# Mutational analysis of a nanobody designed against FlaF

Target, the bacterial flagellar biosynthesis regulatory protein FlaF: MPANPLDAYQEVEKATLTGRELEASVLMRAAMRLAELRNNWDAPGRESELDDALRYNQRIWTVFQAELLDEENPLPEEIKRNLISLSAFVDRRTFDVMAFPDADKLDILISINKNIAAGLRGEAA

Starting nanobody: QVQLVETGGGLVQPGGSLRLSCTASGFTFSNSLVTWYRQAPGKQRELVAVINGNGSSTNYTDSVRGRFTISRDNTKNMVYLQMNSLKPEDTAVYYCNVVFGSSWGQGTQVTVSS

Modelled complex:
Amino acid sequence: MPANPLDAYQEVEKATLTGRELEASVLMRAAMRLAELRNNWDAPGRESELDDALRYNQRIWTVFQAELLDEENPLPEEIKRNLISLSAFVDRRTFDVMAFPDADKLDILISINKNIAAGLRGEAA
Amino acid sequence: QVQLVETGGGLVQPGGSLRLSCTASGFTFSNSLVTWYRQAPGKQRELVAVINGNGSSTNYTDSVRGRFTISRDNTKNMVYLQMNSLKPEDTAVYYCNVVFGSSWGQGTQVTVSS
């Protein structure tokens, strides 16, 4: 246990910041996997690697959505609702790419992940 | 402070067209993903269209695909929603939004009525 209340406060604050950085980092990693496929669309194994990358991104958004529904998540409620609406858009796009693959369709998914990651890191403008 | 201002709404007949504009005062959103939402009376707010920071990628909800076009002019700090072939079900208040950068504005009313 921390020796005094200030130490306990600092440990909670660090964990909270690390949690948002972890969310941002995994969103960026998913974006980069999709970007690699975007840039190498005709490479051998693309179909299997695309499926893996899309499912990876889908899992990240599912976990993220659950965290947005958590009452203890400190994001403002309006921002949580915006992100949940965006997650529904991501899900529909993911399904569309799986059914009808097209490299251009990845661009909005990549951009969404990068933008949200920047926002979680406090870089939104 | 971030303020988003939506303009261009109005009353239009079915089949008509409107062009909505969204701008921000107090920050530049040239690298930001911008979304248009709409909310009809008694309904939840729904995402309509999205555009990435440089405008190279767009997406739409199925009900407006082929009829609406989102675009941006980053030199003017503006995002637009061109709405063609309007239907009564498009009647709503339309809002633009930058997820982490803004409060919701007042929106702009679009009414499609014969």

The site lay on FlaF helices, where hydrophobic residues (Ile79, Leu83, Phe89, Ile108, Ile112, Ile116) were bordered by polar ones (Glu78, Asn82, Arg93, Ser111). All structures and effects on binding were computed, not measured. Each variant was made from the working design, the best so far, and compared with it. Mutations were all in the nanobody, which is numbered sequentially.

## 1. Positions 27 and 59

With tryptophan in place of Phe27 and lysine in place of Asn59, predicted affinity fell sharply. Phe27 (CDR1) had touched target Ala125, and Asn59 (CDR2) had hydrogen-bonded to target Arg93. No reliable pose emerged; lysine may have been repelled by that arginine.

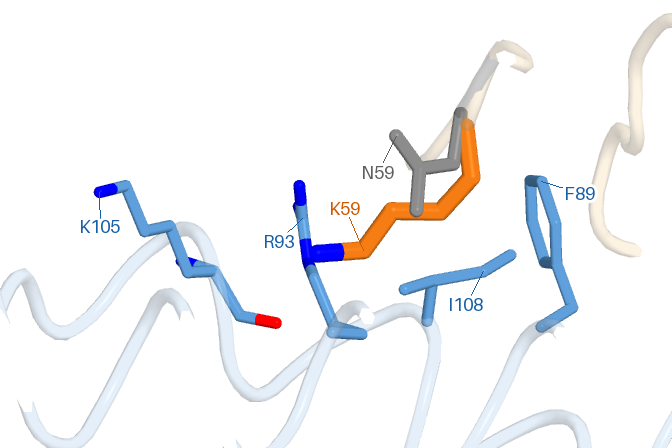
Lysine in place of Asn59, overlaid on the earlier pose near target Phe89, Arg93 and Ile108 (old side chain gray, new orange, target blue). The close-ups each come from a single predicted structure, whose polar contacts are dashed; the text follows the consensus of the predictions, so the two can differ.

## 2. Positions 33 and 59

Given isoleucine in place of Leu33 and threonine in place of Asn59, binding was expected to decrease greatly. Leu33 (CDR1) had rested against target Ile112 and Asn115. The complex became uncertain, perhaps because branching near the backbone fitted poorly at either position.

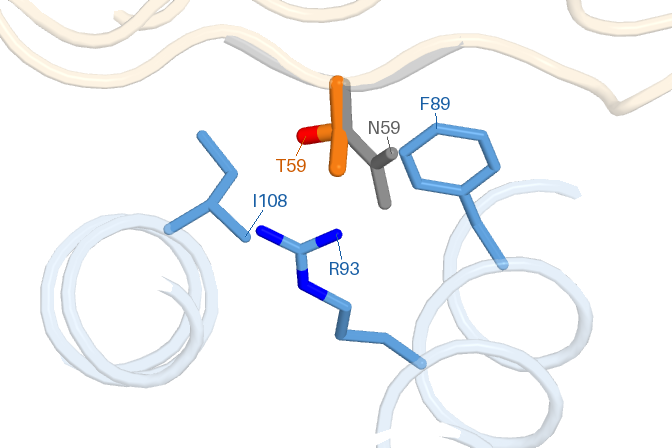
Threonine in place of Asn59, overlaid on the earlier pose near target Phe89, Arg93 and Ile108.

## 3. Positions 57 and 59

A variant with arginine in place of Ser57 and isoleucine in place of Asn59 was predicted to bind about as strongly as the working design. Both CDR2 positions left target Ile108 as the pose changed: Arg57 formed a salt bridge with target Glu71, and Ile59 met target Leu69 and Lys80. This alternative was not kept.

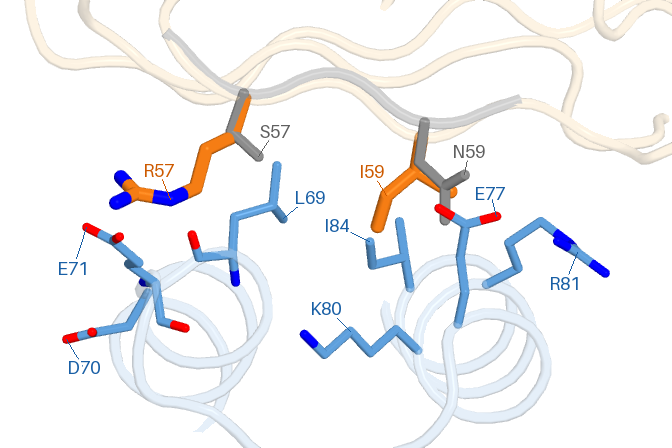
Arginine and isoleucine in place of Ser57 and Asn59 near target Leu69, Glu71 and Lys80, with the old binder overlaid on the new pose.

## 4. Positions 59 and 99

Alanine in place of Asn59, with glutamine in place of Val99, would likely make binding much worse. Val99 (CDR3) had contacted target Leu83, a greasy partner for a polar amide. The nanobody could not be placed reliably, and neither mutation was isolated.

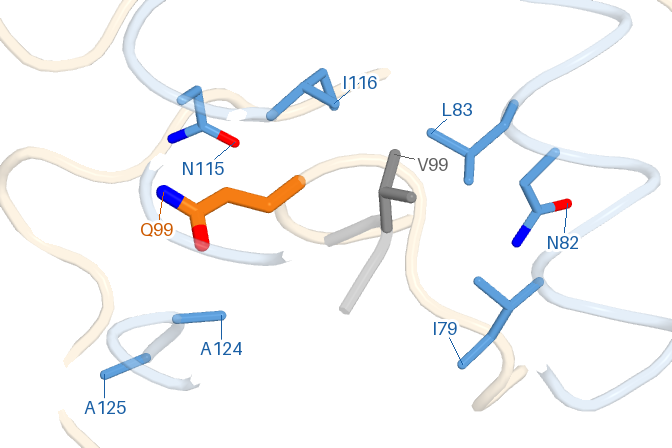
Glutamine in place of Val99, overlaid on the earlier pose near target Leu83 and Ile116.

## 5. Positions 52 and 57

With serine in place of Asn52 and alanine in place of Ser57, predicted affinity rose. The smaller CDR2 residues gave up hydrogen bonds to target Ser111 and the Ile108 backbone, respectively. Ser52 only grazed the target, while Ala57 stayed against its Asp107 and Ile108, so snug fit may have outweighed polar bonding. This became the working design.

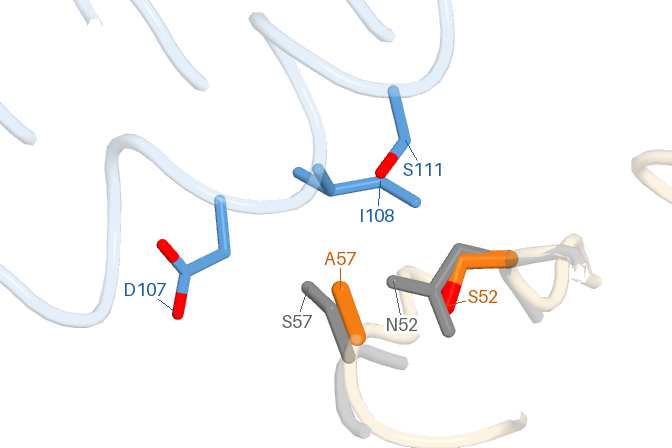
Serine and alanine in place of Asn52 and Ser57 near target Asp107, Ile108 and Ser111.

## 6. Positions 33 and 101

Given serine in place of Leu33 and serine in place of Gly101, binding was expected to drop steeply. Gly101 (CDR3) had only brushed the target, whereas Leu33 had covered its Ile112. No dependable pose remained, plausibly because serine lacked leucine's nonpolar bulk.

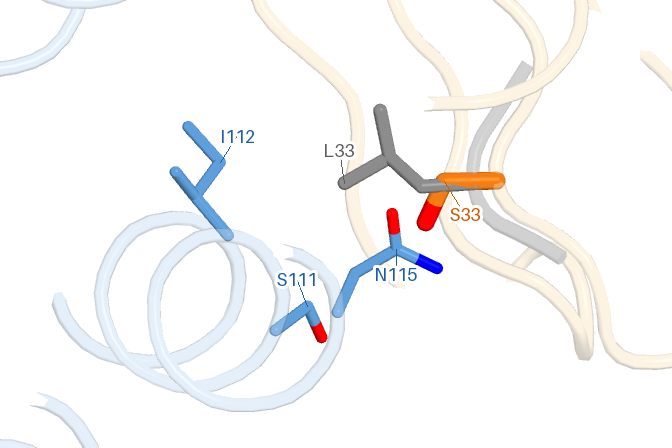
Serine in place of Leu33, overlaid on the earlier pose near target Ser111, Ile112 and Asn115.

## 7. Positions 33 and 52

A variant with tyrosine in place of Leu33 and asparagine in place of Ser52 was predicted to bind far more weakly. Both positions had adjoined target Ser111, and enlarging them together may have crowded that helix. The binding mode was unresolved.

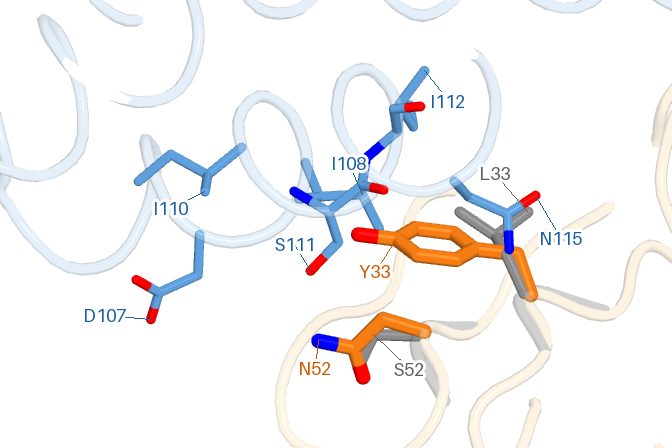
Tyrosine and asparagine in place of Leu33 and Ser52, overlaid on the earlier pose near target Ser111 and Ile112.

## 8. Position 57

Aspartate in place of Ala57 would likely worsen binding. It left target Asp107 and Ile108, possibly through charge repulsion, and hydrogen-bonded to target Ser111. Nanobody Asn97 gained a hydrogen bond to target Asn82, but framework Arg45 and Asp62 lost their salt bridges to target Glu78 and Arg92.

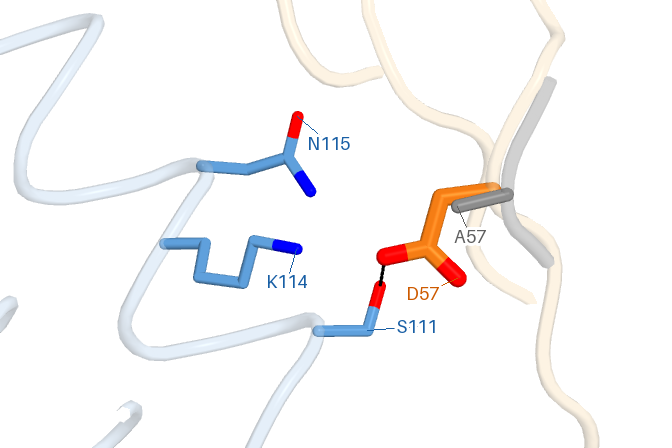
Aspartate in place of Ala57 near target Ser111, with the old binder overlaid on the new pose.

## 9. Positions 99 and 100

With serine in place of Val99 and tyrosine in place of Phe100, predicted affinity fell sharply. These CDR3 residues had covered a hydrophobic target patch including Ile79, Leu83, Ile116 and Leu120. Hydroxyl groups would be costly to bury there, which may explain why no credible pose was found.

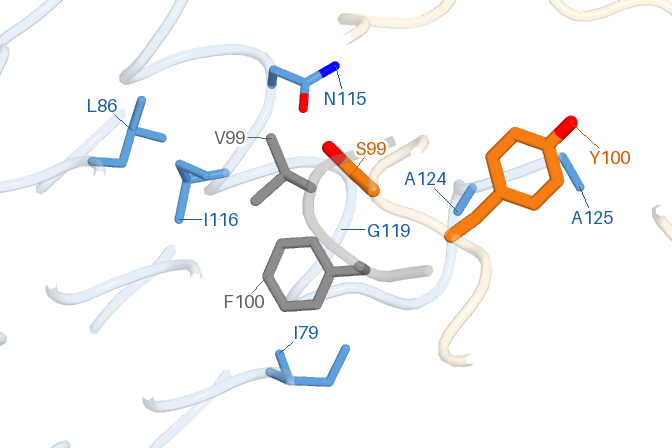
Serine and tyrosine in place of Val99 and Phe100, overlaid on the earlier pose near target Ile79 and Ile116.

## 10. Positions 57 and 59

Given arginine in place of Ala57 and glutamate in place of Asn59, binding was expected to decrease greatly. The charges looked complementary to target Asp107 and Arg93, yet no convincing complex formed. The long side chains may have lacked room beside target Ile108.

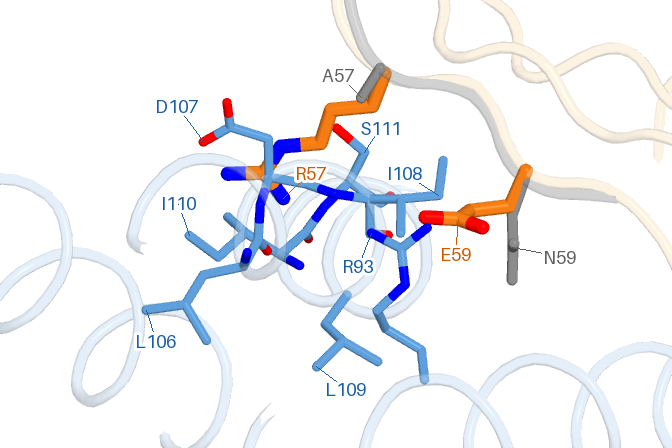
Arginine and glutamate in place of Ala57 and Asn59, overlaid on the earlier pose near target Arg93, Asp107 and Ile108.

## 11. Positions 57 and 58

A variant with asparagine in place of Ala57 and phenylalanine in place of Thr58 was predicted to bind much more weakly. Thr58 had only skimmed target Arg93 and Ile108. The pose became unreliable, again suggesting little space for CDR2 to grow.

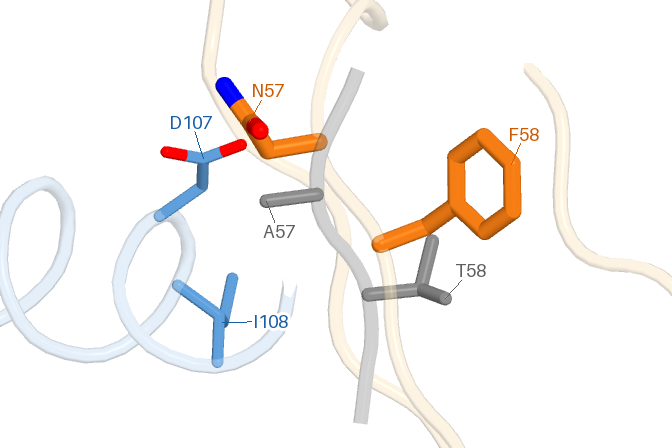
Asparagine and phenylalanine in place of Ala57 and Thr58 near target Asp107 and Ile108.

## 12. Position 53

Proline in place of Gly53 would likely make binding much better. Glycine had made no steady contact, and proline merely brushed target Ser111, although nanobody Asn31 gained a backbone hydrogen bond to target Asn115. Proline may have stiffened CDR2 in a suitable shape. This became the working design.

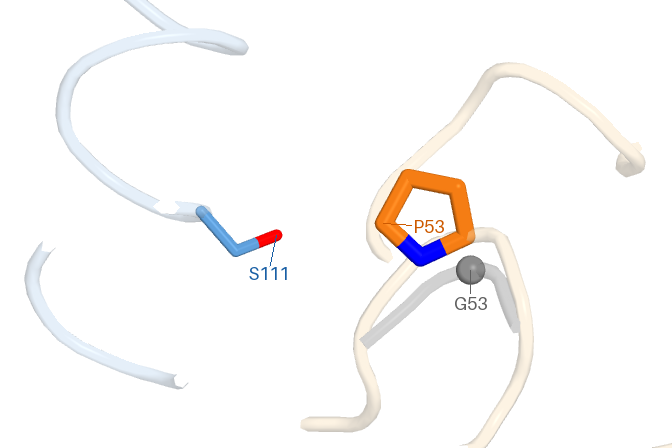
Proline in place of Gly53 near target Ser111.

## 13. Position 57

With serine in place of Ala57, predicted affinity fell steeply. Serine still lay against target Asp107 and Ile108, while nanobody Phe27 lost target Ala125. These contacts hardly explained so large a loss, though a hydroxyl may suit that isoleucine less than a methyl does.

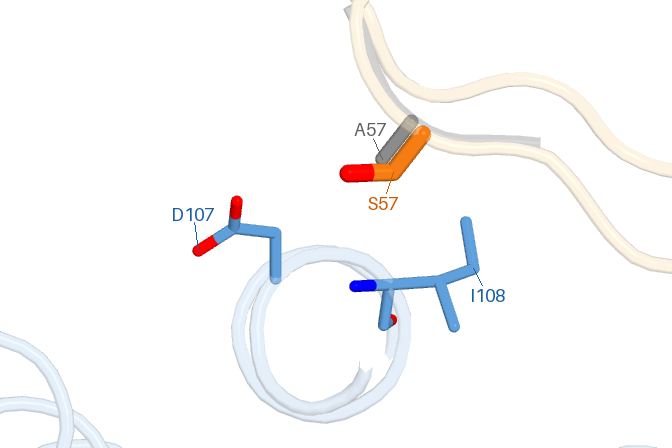
Serine in place of Ala57 near target Asp107 and Ile108.

## 14. Positions 59 and 101

Given glycine in place of Asn59 and asparagine in place of Gly101, binding was expected to increase. Gly59 gave up the hydrogen bond to target Arg93, and Asn101 kept glycine's backbone bond to target Asn82. Nanobody Phe27, Thr61 and Val99 each shed some packing, so the contacts did not account for the gain. Both mutations entered the working design.

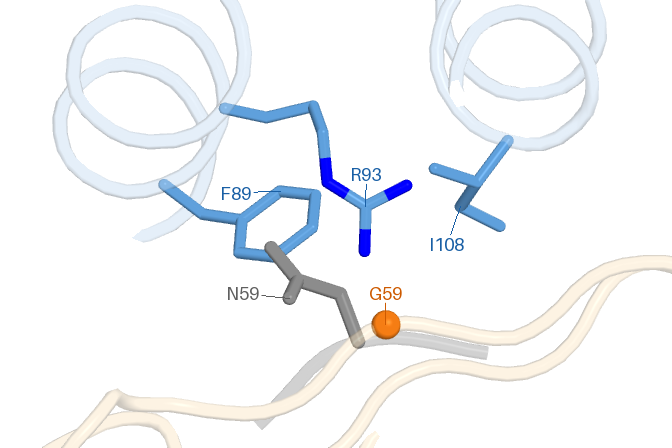
Glycine in place of Asn59 near target Phe89, Arg93 and Ile108.

## 15. Positions 59 and 99

A variant with arginine in place of Gly59 and tyrosine in place of Val99 was predicted to bind far more weakly. Arginine would have faced target Arg93, and tyrosine may have overfilled valine's space by target Leu83 and Ile116. No trustworthy pose resulted.

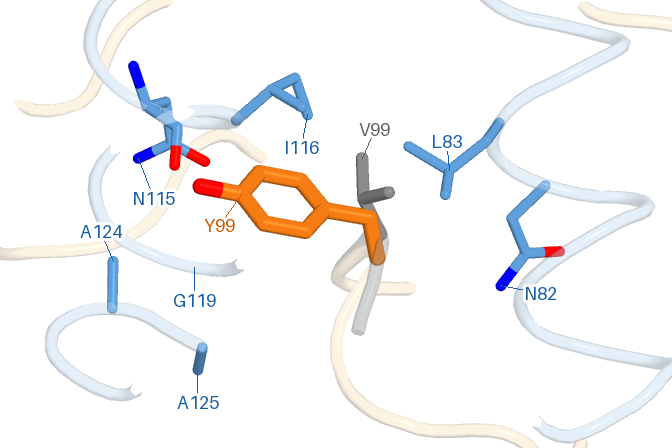
Tyrosine in place of Val99, overlaid on the earlier pose near target Leu83 and Ile116.

## 16. Positions 52 and 100

Glycine in place of Ser52, with proline in place of Phe100, would likely make binding much worse. Position 52 kept its light contacts, but proline lost phenylalanine's whole hydrophobic patch. Neighboring Val99 also lost its packing and its backbone bond to target Asn82, pointing to CDR3 as the probable cause.

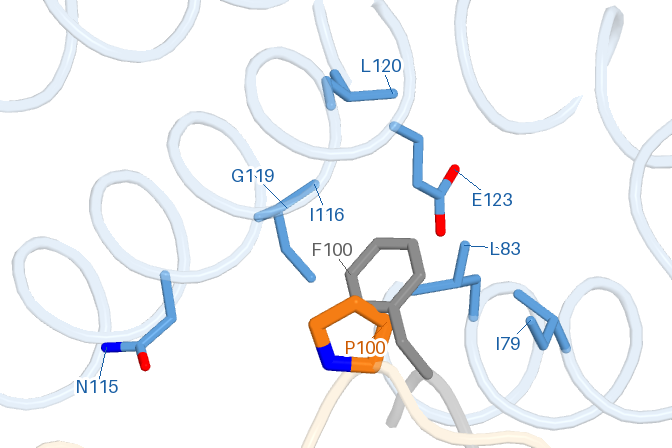
Proline in place of Phe100 near target Ile79, Leu83, Ile116 and Leu120.

## 17. Positions 52 and 99

With asparagine in place of Ser52 and glycine in place of Val99, predicted affinity dropped sharply. Asn52 regained its hydrogen bond to target Ser111, but Gly99 lost target Leu83, Ile116 and the backbone bond to Asn82. New packing by nanobody Ser102 and Trp104 apparently could not compensate.

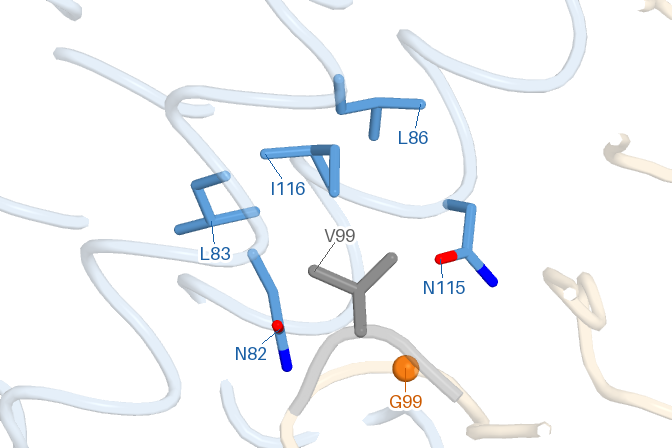
Glycine in place of Val99 near target Asn82, Leu83 and Ile116.

## Final design and interface requirements

Variant 14 was the best overall, with a confidently modelled interface and predicted binding far better than at the start. It carried Ser52, Pro53, Ala57, Gly59 and Asn101.

Final nanobody: QVQLVETGGGLVQPGGSLRLSCTASGFTFSNSLVTWYRQAPGKQRELVAVISPNGSATGYTDSVRGRFTISRDNTKNMVYLQMNSLKPEDTAVYYCNVVFNSSWGQGTQVTVSS

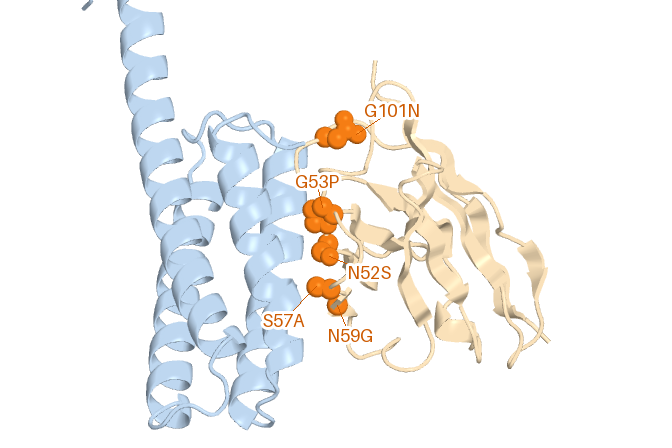
The final complex, with FlaF pale blue, the nanobody pale orange and side chains differing from the start as orange spheres.

The predictions favored hydrophobic nanobody side chains along the FlaF helices: Val99 and Phe100 against target Leu83 and Ile116, Leu33 against target Ile112, and Leu47 and Val50 around target Phe89. Polar support came from the nanobody backbone at 99 and 101 to target Asn82, from Trp104 to target Glu78, and from Asp62 to target Arg92.

In CDR2, they favored proline at 53 and alanine at 57, each tested by a single mutation, and small residues at 52 and 59, supported only by paired ones. They disfavored polar or charged replacements for Ala57, positive charge facing target Arg93, and changes to Leu33, Val99 or Phe100, although those three were only ever mutated alongside another position.